A methionine in a loop just ahead of a helix sat at the centre of this site, ringed by side chains from both antibody chains. It belonged to the target, a PTS EIIB type-3 domain-containing protein from Lactobacillales, and the binder was an antibody Fv. All structures and binding effects described here were computed rather than measured, and may be mistaken.

Target sequence: MKKALIICAGGMSSSVIAKKTTEYLQGKGQEIELDATSASQGATTIAKDEYDLYLVSPQTKMYFANLEKAANKTNKPIVNIPPQAYVPIPMGIEKMGKLVEENI

Starting Fv: VH: EVQLVQSGAEVKKPGASVKVSCKASGYTFEFDLDHWVRQAPGQGLEWIGYINPGYGYTTYRRKFQGRVTMTADTSTSTVYMELSSLRSEDTAVYYCARSENDGAYLAYWGQGTLVTVSS VL: DVQVTQSPSSLSASVGDRVTITCRSSQSLKSKYGVNSLSWYLHKPGKAPQLLIYEISNRASGVPDRFSGSGSGTDFTLTISSLQPEDFATYYCQQNYGGYITFGQGTKVEIK

In silico complex, binder last:
Amino acid sequence: MKKALIICAGGMSSSVIAKKTTEYLQGKGQEIELDATSASQGATTIAKDEYDLYLVSPQTKMYFANLEKAANKTNKPIVNIPPQAYVPIPMGIEKMGKLVEENI
Amino acid sequence: EVQLVQSGAEVKKPGASVKVSCKASGYTFEFDLDHWVRQAPGQGLEWIGYINPGYGYTTYRRKFQGRVTMTADTSTSTVYMELSSLRSEDTAVYYCARSENDGAYLAYWGQGTLVTVSS
Amino acid sequence: DVQVTQSPSSLSASVGDRVTITCRSSQSLKSKYGVNSLSWYLHKPGKAPQLLIYEISNRASGVPDRFSGSGSGTDFTLTISSLQPEDFATYYCQQNYGGYITFGQGTKVEIK
Repeated sequence: MKKALIICAGGMSSSVIAKKTTEYLQGKGQEIELDATSASQGATTIAKDEYDLYLVSPQTKMYFANLEKAANKTNKPIVNIPPQAYVPIPMGIEKMGKLVEENI
Repeated sequence: EVQLVQSGAEVKKPGASVKVSCKASGYTFEFDLDHWVRQAPGQGLEWIGYINPGYGYTTYRRKFQGRVTMTADTSTSTVYMELSSLRSEDTAVYYCARSENDGAYLAYWGQGTLVTVSS
Repeated sequence: DVQVTQSPSSLSASVGDRVTITCRSSQSLKSKYGVNSLSWYLHKPGKAPQLLIYEISNRASGVPDRFSGSGSGTDFTLTISSLQPEDFATYYCQQNYGGYITFGQGTKVEIK
């Protein structure tokens, strides 16, 4: 099971996005699970090295450079989430799933 | 600073619908959420759900699924909550509240709208 | 649904007292699928609720430092170190779990 982590501001939509994207990917036969954490815990969580991909939400984009430094220490990919993939509707979930597949 | 101004009190009969509006002044951000919370007489606060006005997506508490519809008109900075098939136990003050950047805490609140459901 | 239970349901206190209100969630907020958190609100009759504490321990803007929050897992506490006349109100905890919000039933703090 590969694991991806959304790094977000507040967590209302990111919790739904993590769950729905997990269901979408596993429904396609991919062994991938998503979770989320806050930007304030982002670098600490990355340092634990428990994930295969980091995804930075649009509203936490300003933290990307510092989070990237943490991800590079564990040699794990980190990408920004485009706004259209950060919307918990079917089209957004499909875009989020593709982003995960392309980078994990 | 965000201010939320709600529509006035409503009196409805059982079986009817009510639509409460919430107009925001000040800045709204792409991922801000407009939540609805109610308080029945002598009861605590009860969360109904939220809408993201920017993209129009909603999340409703299971108990309200099928009876509640939230919509937004971004041209007027107004969100709406419509509750159908009203019962006497839907008598409550209905609040809109705003969380910023997909936040899970309600920093800004409207003044409340009393909805009375009586025969 | 995740349930949140406050204790006590009501209490009587005097100005200057230390007041402690507890909040217990039926589900650990450290569980997977998202950012899970707990917040506290003050509510007076005829007024909108007011955010006091967000994300367990952070005071909202303009909230006096006599208010503090703590806790983890399923057990959370709001403390008012020295109760003031304006603090007589009903207090609600509010959890977020999996993108859904639940309020506690409230704790009424009354003047003794």

The prefixes H: and L: mark the antibody's heavy and light chains, each numbered sequentially rather than by an antibody scheme. Residues without a prefix belong to the target.

At the start, that methionine, Met12, was surrounded by H:Leu33, H:Tyr50, H:Asp102, H:Ala104, L:Asn96 and L:Ile101. CDR-H2 reached Val87 and Pro88 in another loop, while CDR-L1 lay along the strand from Glu33 to Thr37. Each design was built on the best one so far, called the working design, and compared with it.

## Design 1: L:Gly98Leu

L:Gly98 in CDR-L3 only grazed Ser15 and Val16 on the helix following Met12. Mutating it to leucine gave a predicted gain, and this became the working design.

The leucine rested against Lys19, probably helping by covering the hydrocarbon part of a side chain that glycine could not reach. Heavy-chain contacts also shifted: H:Tyr57, for example, met Ile89 and lost its hydrogen bond to Ser13.

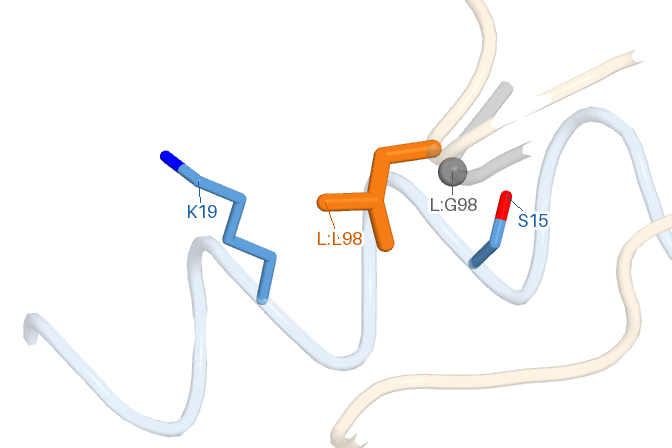
L:Gly98Leu beside Ser15 and Lys19, with the old side chain gray, the new one orange and target residues blue. Here and below, any dashes link polar atoms that lie close in one sampled model; the discussion ignores those that don't recur across predictions.

## Design 2: H:Tyr57Ile

Isoleucine replaced H:Tyr57 of CDR-H2, which lay against Val87, Pro88 and Ile89. Predicted binding was far weaker, and the tyrosine stayed.

Isoleucine touched the same residues, so the local contacts did not explain the loss, although a backbone hydrogen bond between H:Asn101 and Gly10 disappeared elsewhere. A broad, flat ring may cover this nonpolar loop better than a short, branched side chain.

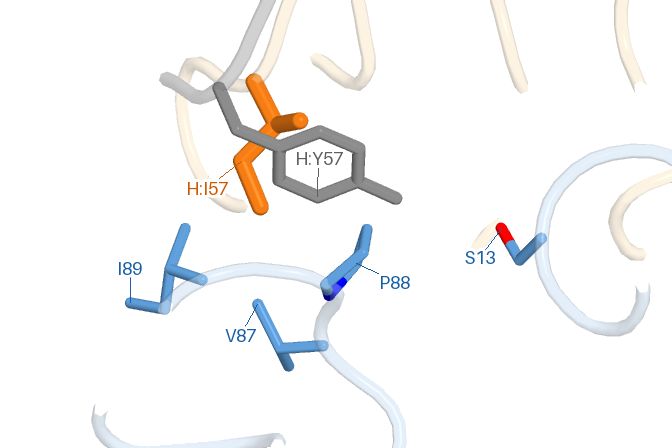
H:Tyr57Ile with Ser13, Val87, Pro88 and Ile89.

## Design 3: H:Thr58Ser and L:Asn96Tyr

H:Thr58 in CDR-H2 had no lasting contact with the target, and L:Asn96 in CDR-L3 merely brushed Met12. With serine and tyrosine in their places, the design was favored by the calculation, and both mutations were carried forward.

The tyrosine leaned on Met12 and hydrogen-bonded to its backbone and to Ser15, while the serine made no stable contact. That made the tyrosine a plausible contributor, but the pair did not separate their effects.

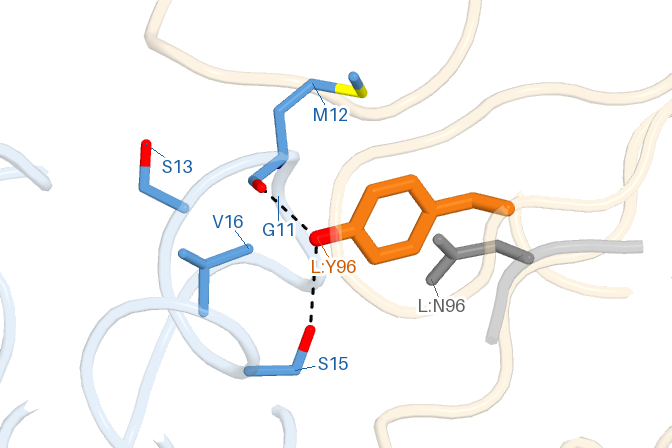
L:Asn96Tyr among Gly11, Met12, Ser13, Ser15 and Val16.

## Design 4: L:Gly99Met

L:Gly99 in CDR-L3, in faint contact with Met12, Ser15 and Val16, became methionine. The result was inferior by the score and was set aside.

Methionine did settle against Val16, so added contact was not enough. Glycine can adopt backbone angles that strain other residues, and the loop may have needed that freedom.

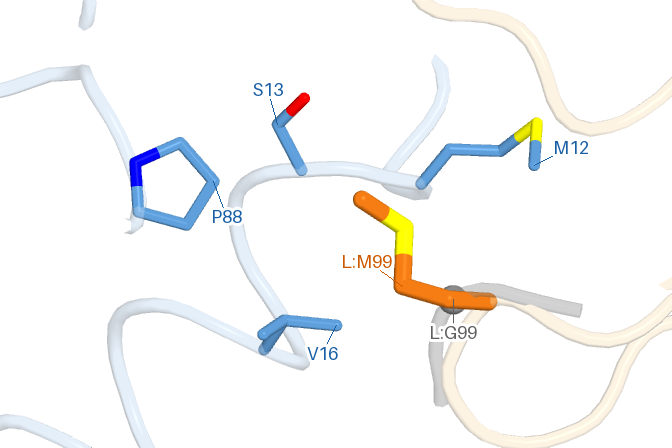
L:Gly99Met near Met12, Ser13, Val16 and Pro88.

## Design 5: H:Ala104Gly and L:Tyr96Ala

Both mutations shortened side chains around Met12. H:Ala104 in CDR-H3 had touched Gly11 and Met12, and L:Tyr96 had hydrogen-bonded to Ser15 and the Met12 backbone. Predicted binding was essentially unchanged, and the working design stood.

The smaller residues scarcely reached Met12, and the tyrosine's bonds were gone. New backbone hydrogen bonds, from H:Asp102 to Gly11 and from L:Tyr33 to Asp35, may have compensated, or the tyrosine may have contributed less than its contacts suggested.

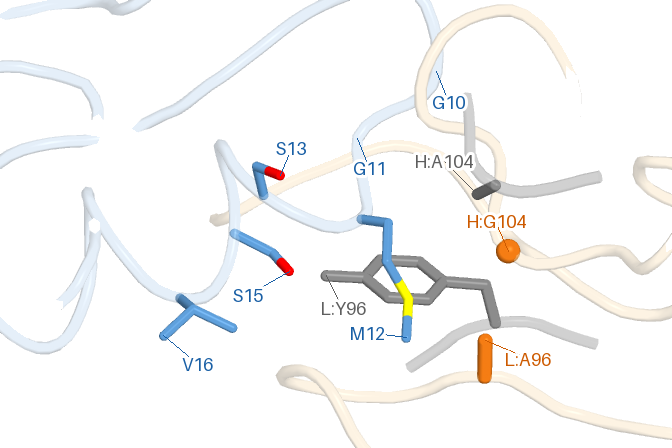
L:Tyr96Ala and H:Ala104Gly around Gly10, Gly11, Met12 and Ser15.

## Design 6: L:Gly99Ser

Small, polar serine replaced L:Gly99 at the fringe of Met12, Ser15 and Val16. This design was predicted to bind worse, so glycine remained.

Serine only skimmed Met12 and Val16. Losses with side chains as different as serine and methionine suggested that the cost lay in giving up glycine itself.

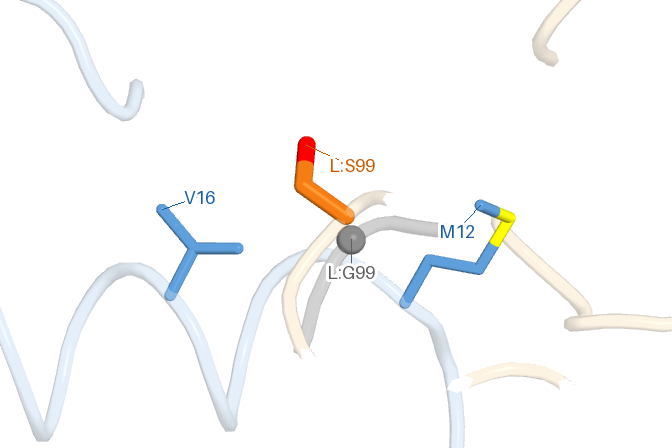
L:Gly99Ser next to Met12 and Val16.

## Design 7: L:Gly34His and L:Tyr96Asn

Histidine replaced L:Gly34 of CDR-L1, which lightly touched Asp35 and Ala36. Meanwhile L:Tyr96, bonded to Met12 and Ser15, returned to asparagine. The pair was superior by the score and entered the working design.

The asparagine contacted Met12 and hydrogen-bonded to the Gly11 backbone, whereas the histidine only grazed Ala36. Elsewhere, L:Lys32 met Asp35 and H:Glu30 met Pro83. A subtle reseating of the Fv might explain the gain, which could not be assigned to either mutation alone.

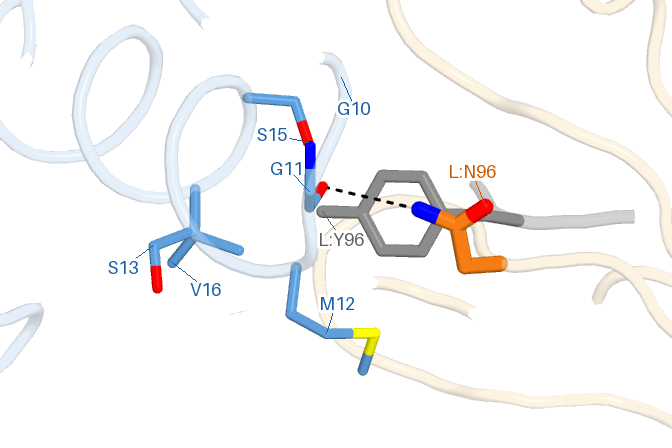
L:Tyr96Asn with Gly10, Gly11, Met12 and Ser15.

## Design 8: H:Asn101Phe and L:Leu98Phe

Phenylalanine replaced both H:Asn101 of CDR-H3, which rested on Gln59, and L:Leu98, which by now touched Ser15 as well as Lys19. The calculation disfavored the combination, and neither mutation was kept.

The rings preserved those contacts, and L:Phe98 added Val16, leaving no obvious cause for the loss. One or both rigid rings may have fitted poorly beside these partly polar surfaces.

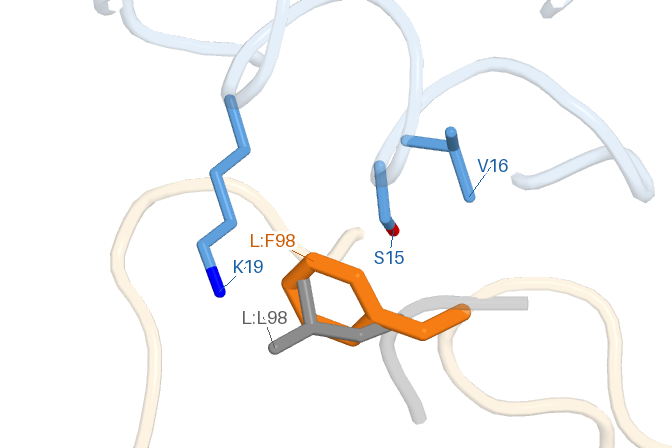
L:Leu98Phe alongside Ser15, Val16 and Lys19.

## Design 9: H:Tyr57Ile

H:Tyr57 still covered Val87, Pro88 and Ile89 when isoleucine was tried in the updated working design. The mutation brought a predicted loss and was dropped.

This time isoleucine held Val87 and Ile89 but lost Pro88. A loss in both backgrounds supported the inference that this loop suited the wider aromatic ring.

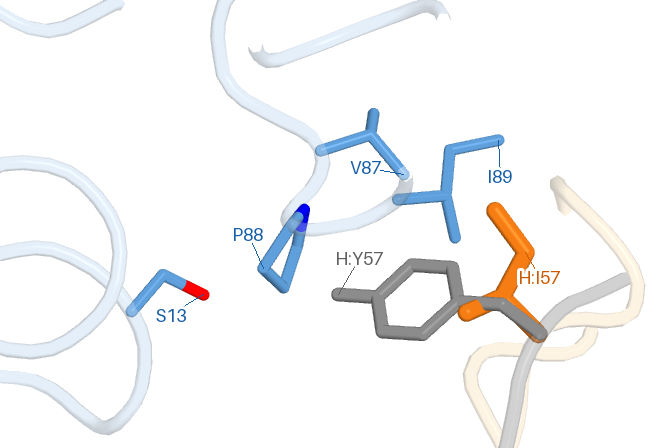
H:Tyr57Ile near Ser13, Val87, Pro88 and Ile89.

## Design 10: H:Asp102Leu and L:Tyr33Met

H:Asp102 in CDR-H3 hydrogen-bonded to the backbone of Met12 and Ser13 and to the Ser13 side chain. L:Tyr33 in CDR-L1 lay against Ala18 and Lys19, with its backbone bonded to Asp35. Changing them to leucine and methionine caused a large predicted loss, and both were discarded.

The complex could not be modelled reliably, so no new contacts could be read. Aspartate suits the start of a helix, where exposed backbone NH groups need acceptors, and a leucine side chain offers none. That was a likely cause, though removing the tyrosine could also have mattered.

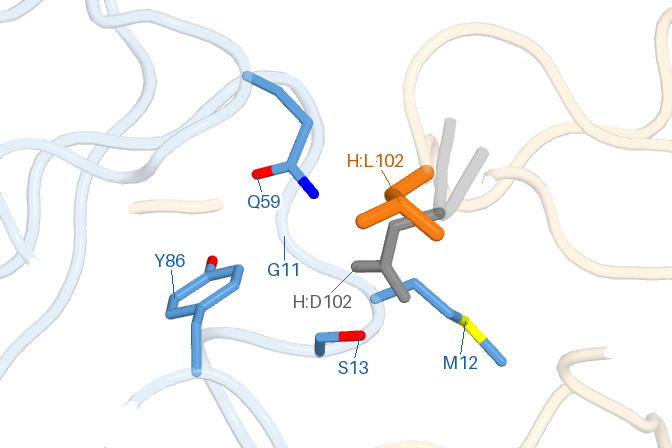
H:Asp102Leu with Gly11, Met12, Ser13, Gln59 and Tyr86.

## Design 11: H:Tyr55Phe

This mutation removed the hydroxyl from H:Tyr55 in CDR-H2, which touched Pro83 and Val87. The design was about level by the score, and tyrosine was retained.

Phenylalanine kept both contacts and also reached Gln84, suggesting that the hydroxyl added little.

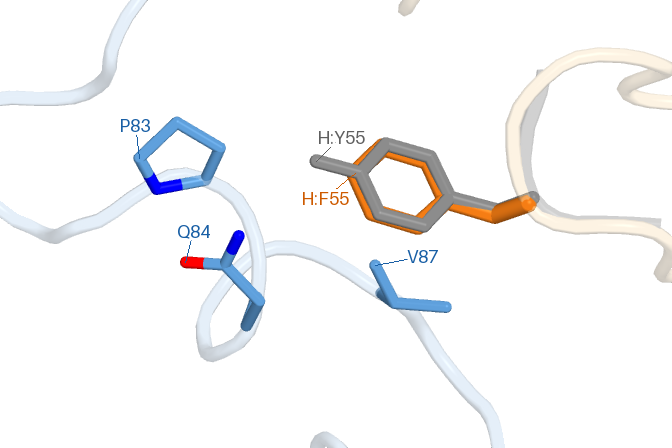
H:Tyr55Phe beside Pro83, Gln84 and Val87.

## Design 12: H:Tyr55Lys and H:Asn101Asp

A positive charge replaced H:Tyr55, on Pro83 and Val87, and a negative one replaced H:Asn101, on Gln59. Predicted binding hardly moved, leaving the working design as it was.

Lysine lay against Val87 and hydrogen-bonded to the Pro83 backbone, while aspartate stayed on Gln59. Lysine's long hydrocarbon stem probably stood in for part of the ring, and aspartate closely matches asparagine in shape. Opposing effects could also have cancelled.

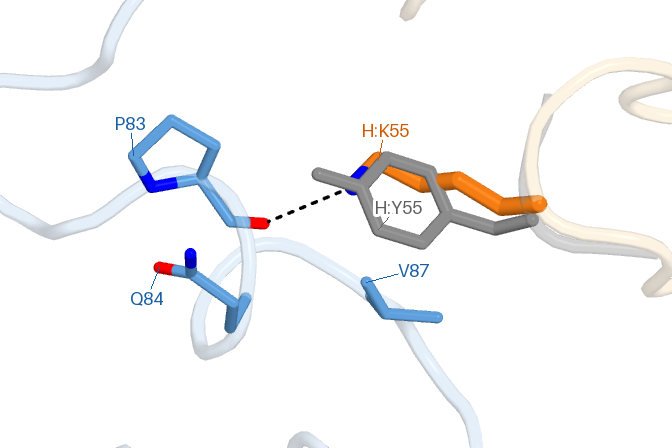
H:Tyr55Lys with Pro83, Gln84 and Val87.

## Design 13: H:Asn101Gly and L:Val35Ile

Glycine replaced H:Asn101 beside Gln59, and isoleucine replaced L:Val35 of CDR-L1, which nestled among Cys8, Gly10, Ala36 and Thr37. The design was predicted to bind far worse and went no further.

Glycine made no lasting contact, and isoleucine shifted to Gly11, Ala36, Thr37 and Ser38. H:Asp102 lost its packing against Met12 and a hydrogen bond to that backbone, gaining bonds to Gln59 and Tyr86. A more flexible CDR-H3 may have let the aspartate drift, though this pair alone could not exclude crowding by the isoleucine.

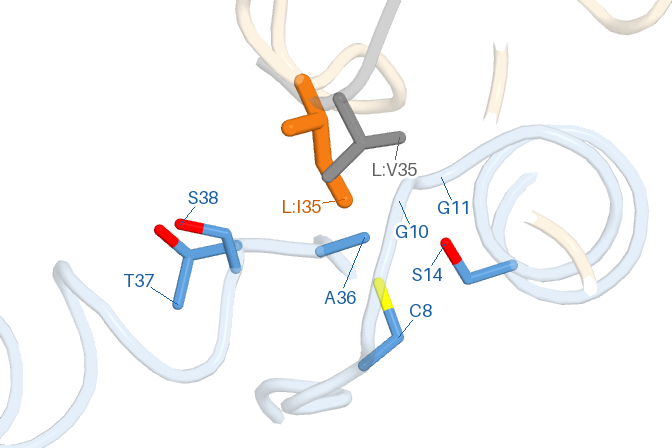
L:Val35Ile among Cys8, Gly10, Gly11, Ala36, Thr37 and Ser38.

## Design 14: L:Tyr33His and L:Val35Ile

Within CDR-L1, L:Tyr33 on Ala18 and Lys19 became histidine, and L:Val35 on Cys8, Gly10, Ala36 and Thr37 became isoleucine. The calculation showed no clear preference, and neither mutation was adopted.

Isoleucine kept the valine's contacts. Histidine left Ala18 and Lys19 but retained the backbone bond to Asp35 and added hydrogen bonds to Ser15 and Leu34, which may have offset the lost packing.

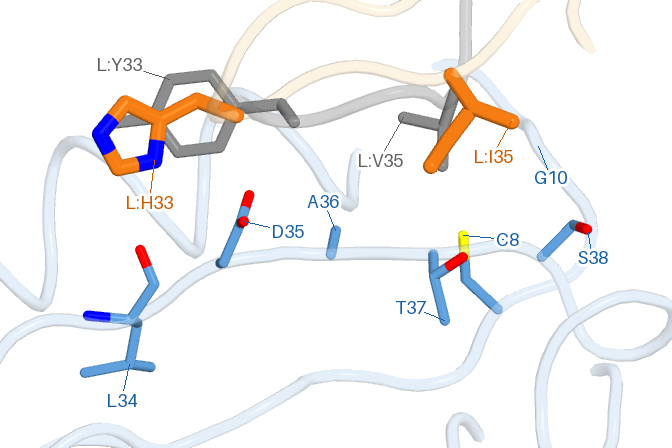
L:Val35Ile and L:Tyr33His by Cys8, Gly10 and the strand from Leu34 to Ser38.

## Design 15: H:Asp102Thr and L:Leu98Thr

Threonine replaced both H:Asp102, bonded to Met12 and Ser13, and L:Leu98, resting on Ser15 and Lys19. Predicted binding was much weaker, and the pair was rejected.

H:Thr102 kept the backbone-to-backbone bond with Met12 and bonded to Gln59, but lacked the aspartate's side-chain bonds to Met12 and Ser13. L:Thr98 fell short of Lys19. Both changes plausibly hurt, in unknown proportions.

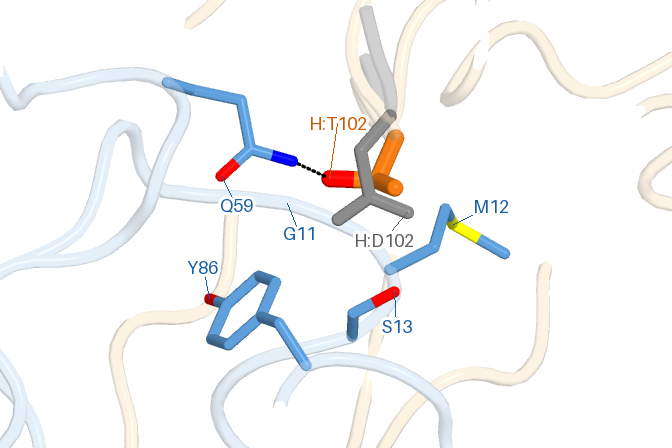
H:Asp102Thr near Gly11, Met12, Ser13, Gln59 and Tyr86.

## Design 16: L:Leu98Asn and L:Gly99Leu

Asparagine replaced L:Leu98 on Ser15 and Lys19, while leucine replaced L:Gly99, which skirted Met12, Ser15 and Val16. The design was inferior by the score and was not carried forward.

L:Asn98 lost Lys19, and L:Leu99 pressed on Val16, as methionine had. Moving the leucine along the loop probably sacrificed both a useful contact and a useful glycine.

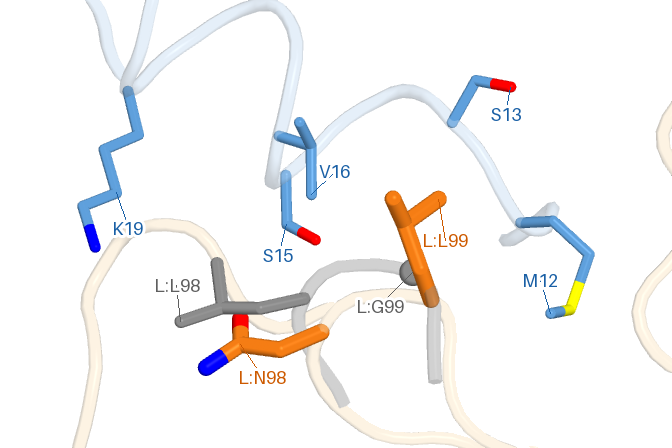
L:Leu98Asn and L:Gly99Leu with Met12, Ser15, Val16 and Lys19.

## Design 17: L:Val35Ile

L:Val35, against Cys8, Gly10, Ala36 and Thr37, was mutated to isoleucine on its own. There was no appreciable predicted gain or loss, so valine stayed.

Isoleucine lost Cys8 but kept the other contacts. Its neutrality here implied that the large loss in design 13 came from H:Asn101Gly, alone or in combination with the isoleucine.

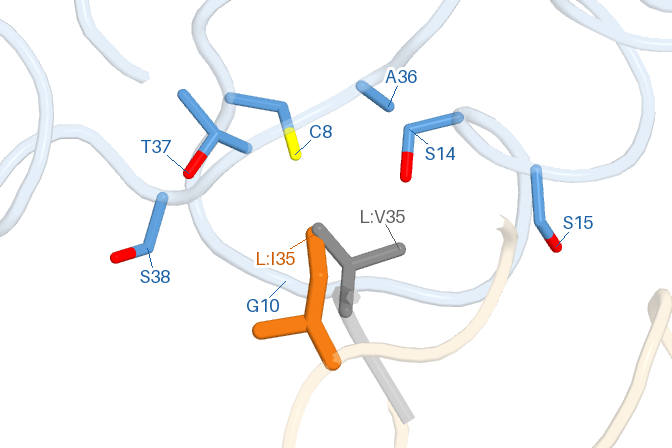
L:Val35Ile beside Cys8, Gly10, Ala36 and Thr37.

## The final design and the target's preferences

Design 7 was the best overall, with predicted binding far stronger than that of the starting Fv and a confidently modelled interface. It carried H:Thr58Ser, L:Gly34His and L:Gly98Leu, of which only the last had been tested alone.

Final Fv: VH: EVQLVQSGAEVKKPGASVKVSCKASGYTFEFDLDHWVRQAPGQGLEWIGYINPGYGYSTYRRKFQGRVTMTADTSTSTVYMELSSLRSEDTAVYYCARSENDGAYLAYWGQGTLVTVSS VL: DVQVTQSPSSLSASVGDRVTITCRSSQSLKSKYHVNSLSWYLHKPGKAPQLLIYEISNRASGVPDRFSGSGSGTDFTLTISSLQPEDFATYYCQQNYLGYITFGQGTKVEIK

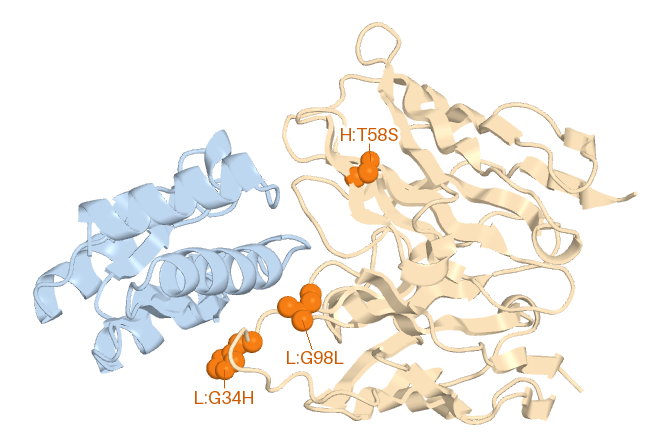
The whole final complex, with the target pale blue, the binder pale orange and the side chains that differ from the start as orange spheres.

The predictions favored a binder that enclosed Met12 with largely nonpolar side chains, including H:Leu33, H:Tyr50 and L:Ile101, and offered the carboxylate of H:Asp102 to the backbone of Met12 and Ser13. Around this core, they favored aromatic H:Tyr57 on the loop from Val87 to Ile89 and aliphatic L:Leu98 reaching Lys19, followed by L:Gly99. H:Phe31 covered Pro58, Pro83 and Tyr86, and L:Lys32 formed a salt bridge with Glu33, though neither was varied.

The calculation was more permissive at H:Tyr55, L:Tyr33 and L:Asn96, and accepted isoleucine for L:Val35. It disfavored isoleucine in place of H:Tyr57 and every design that replaced L:Gly99. Designs that removed H:Asp102, put glycine just before it or exchanged L:Leu98 also lost ground, although each carried a second mutation. On this target, extra contacts alone were a poor guide to stronger predicted binding.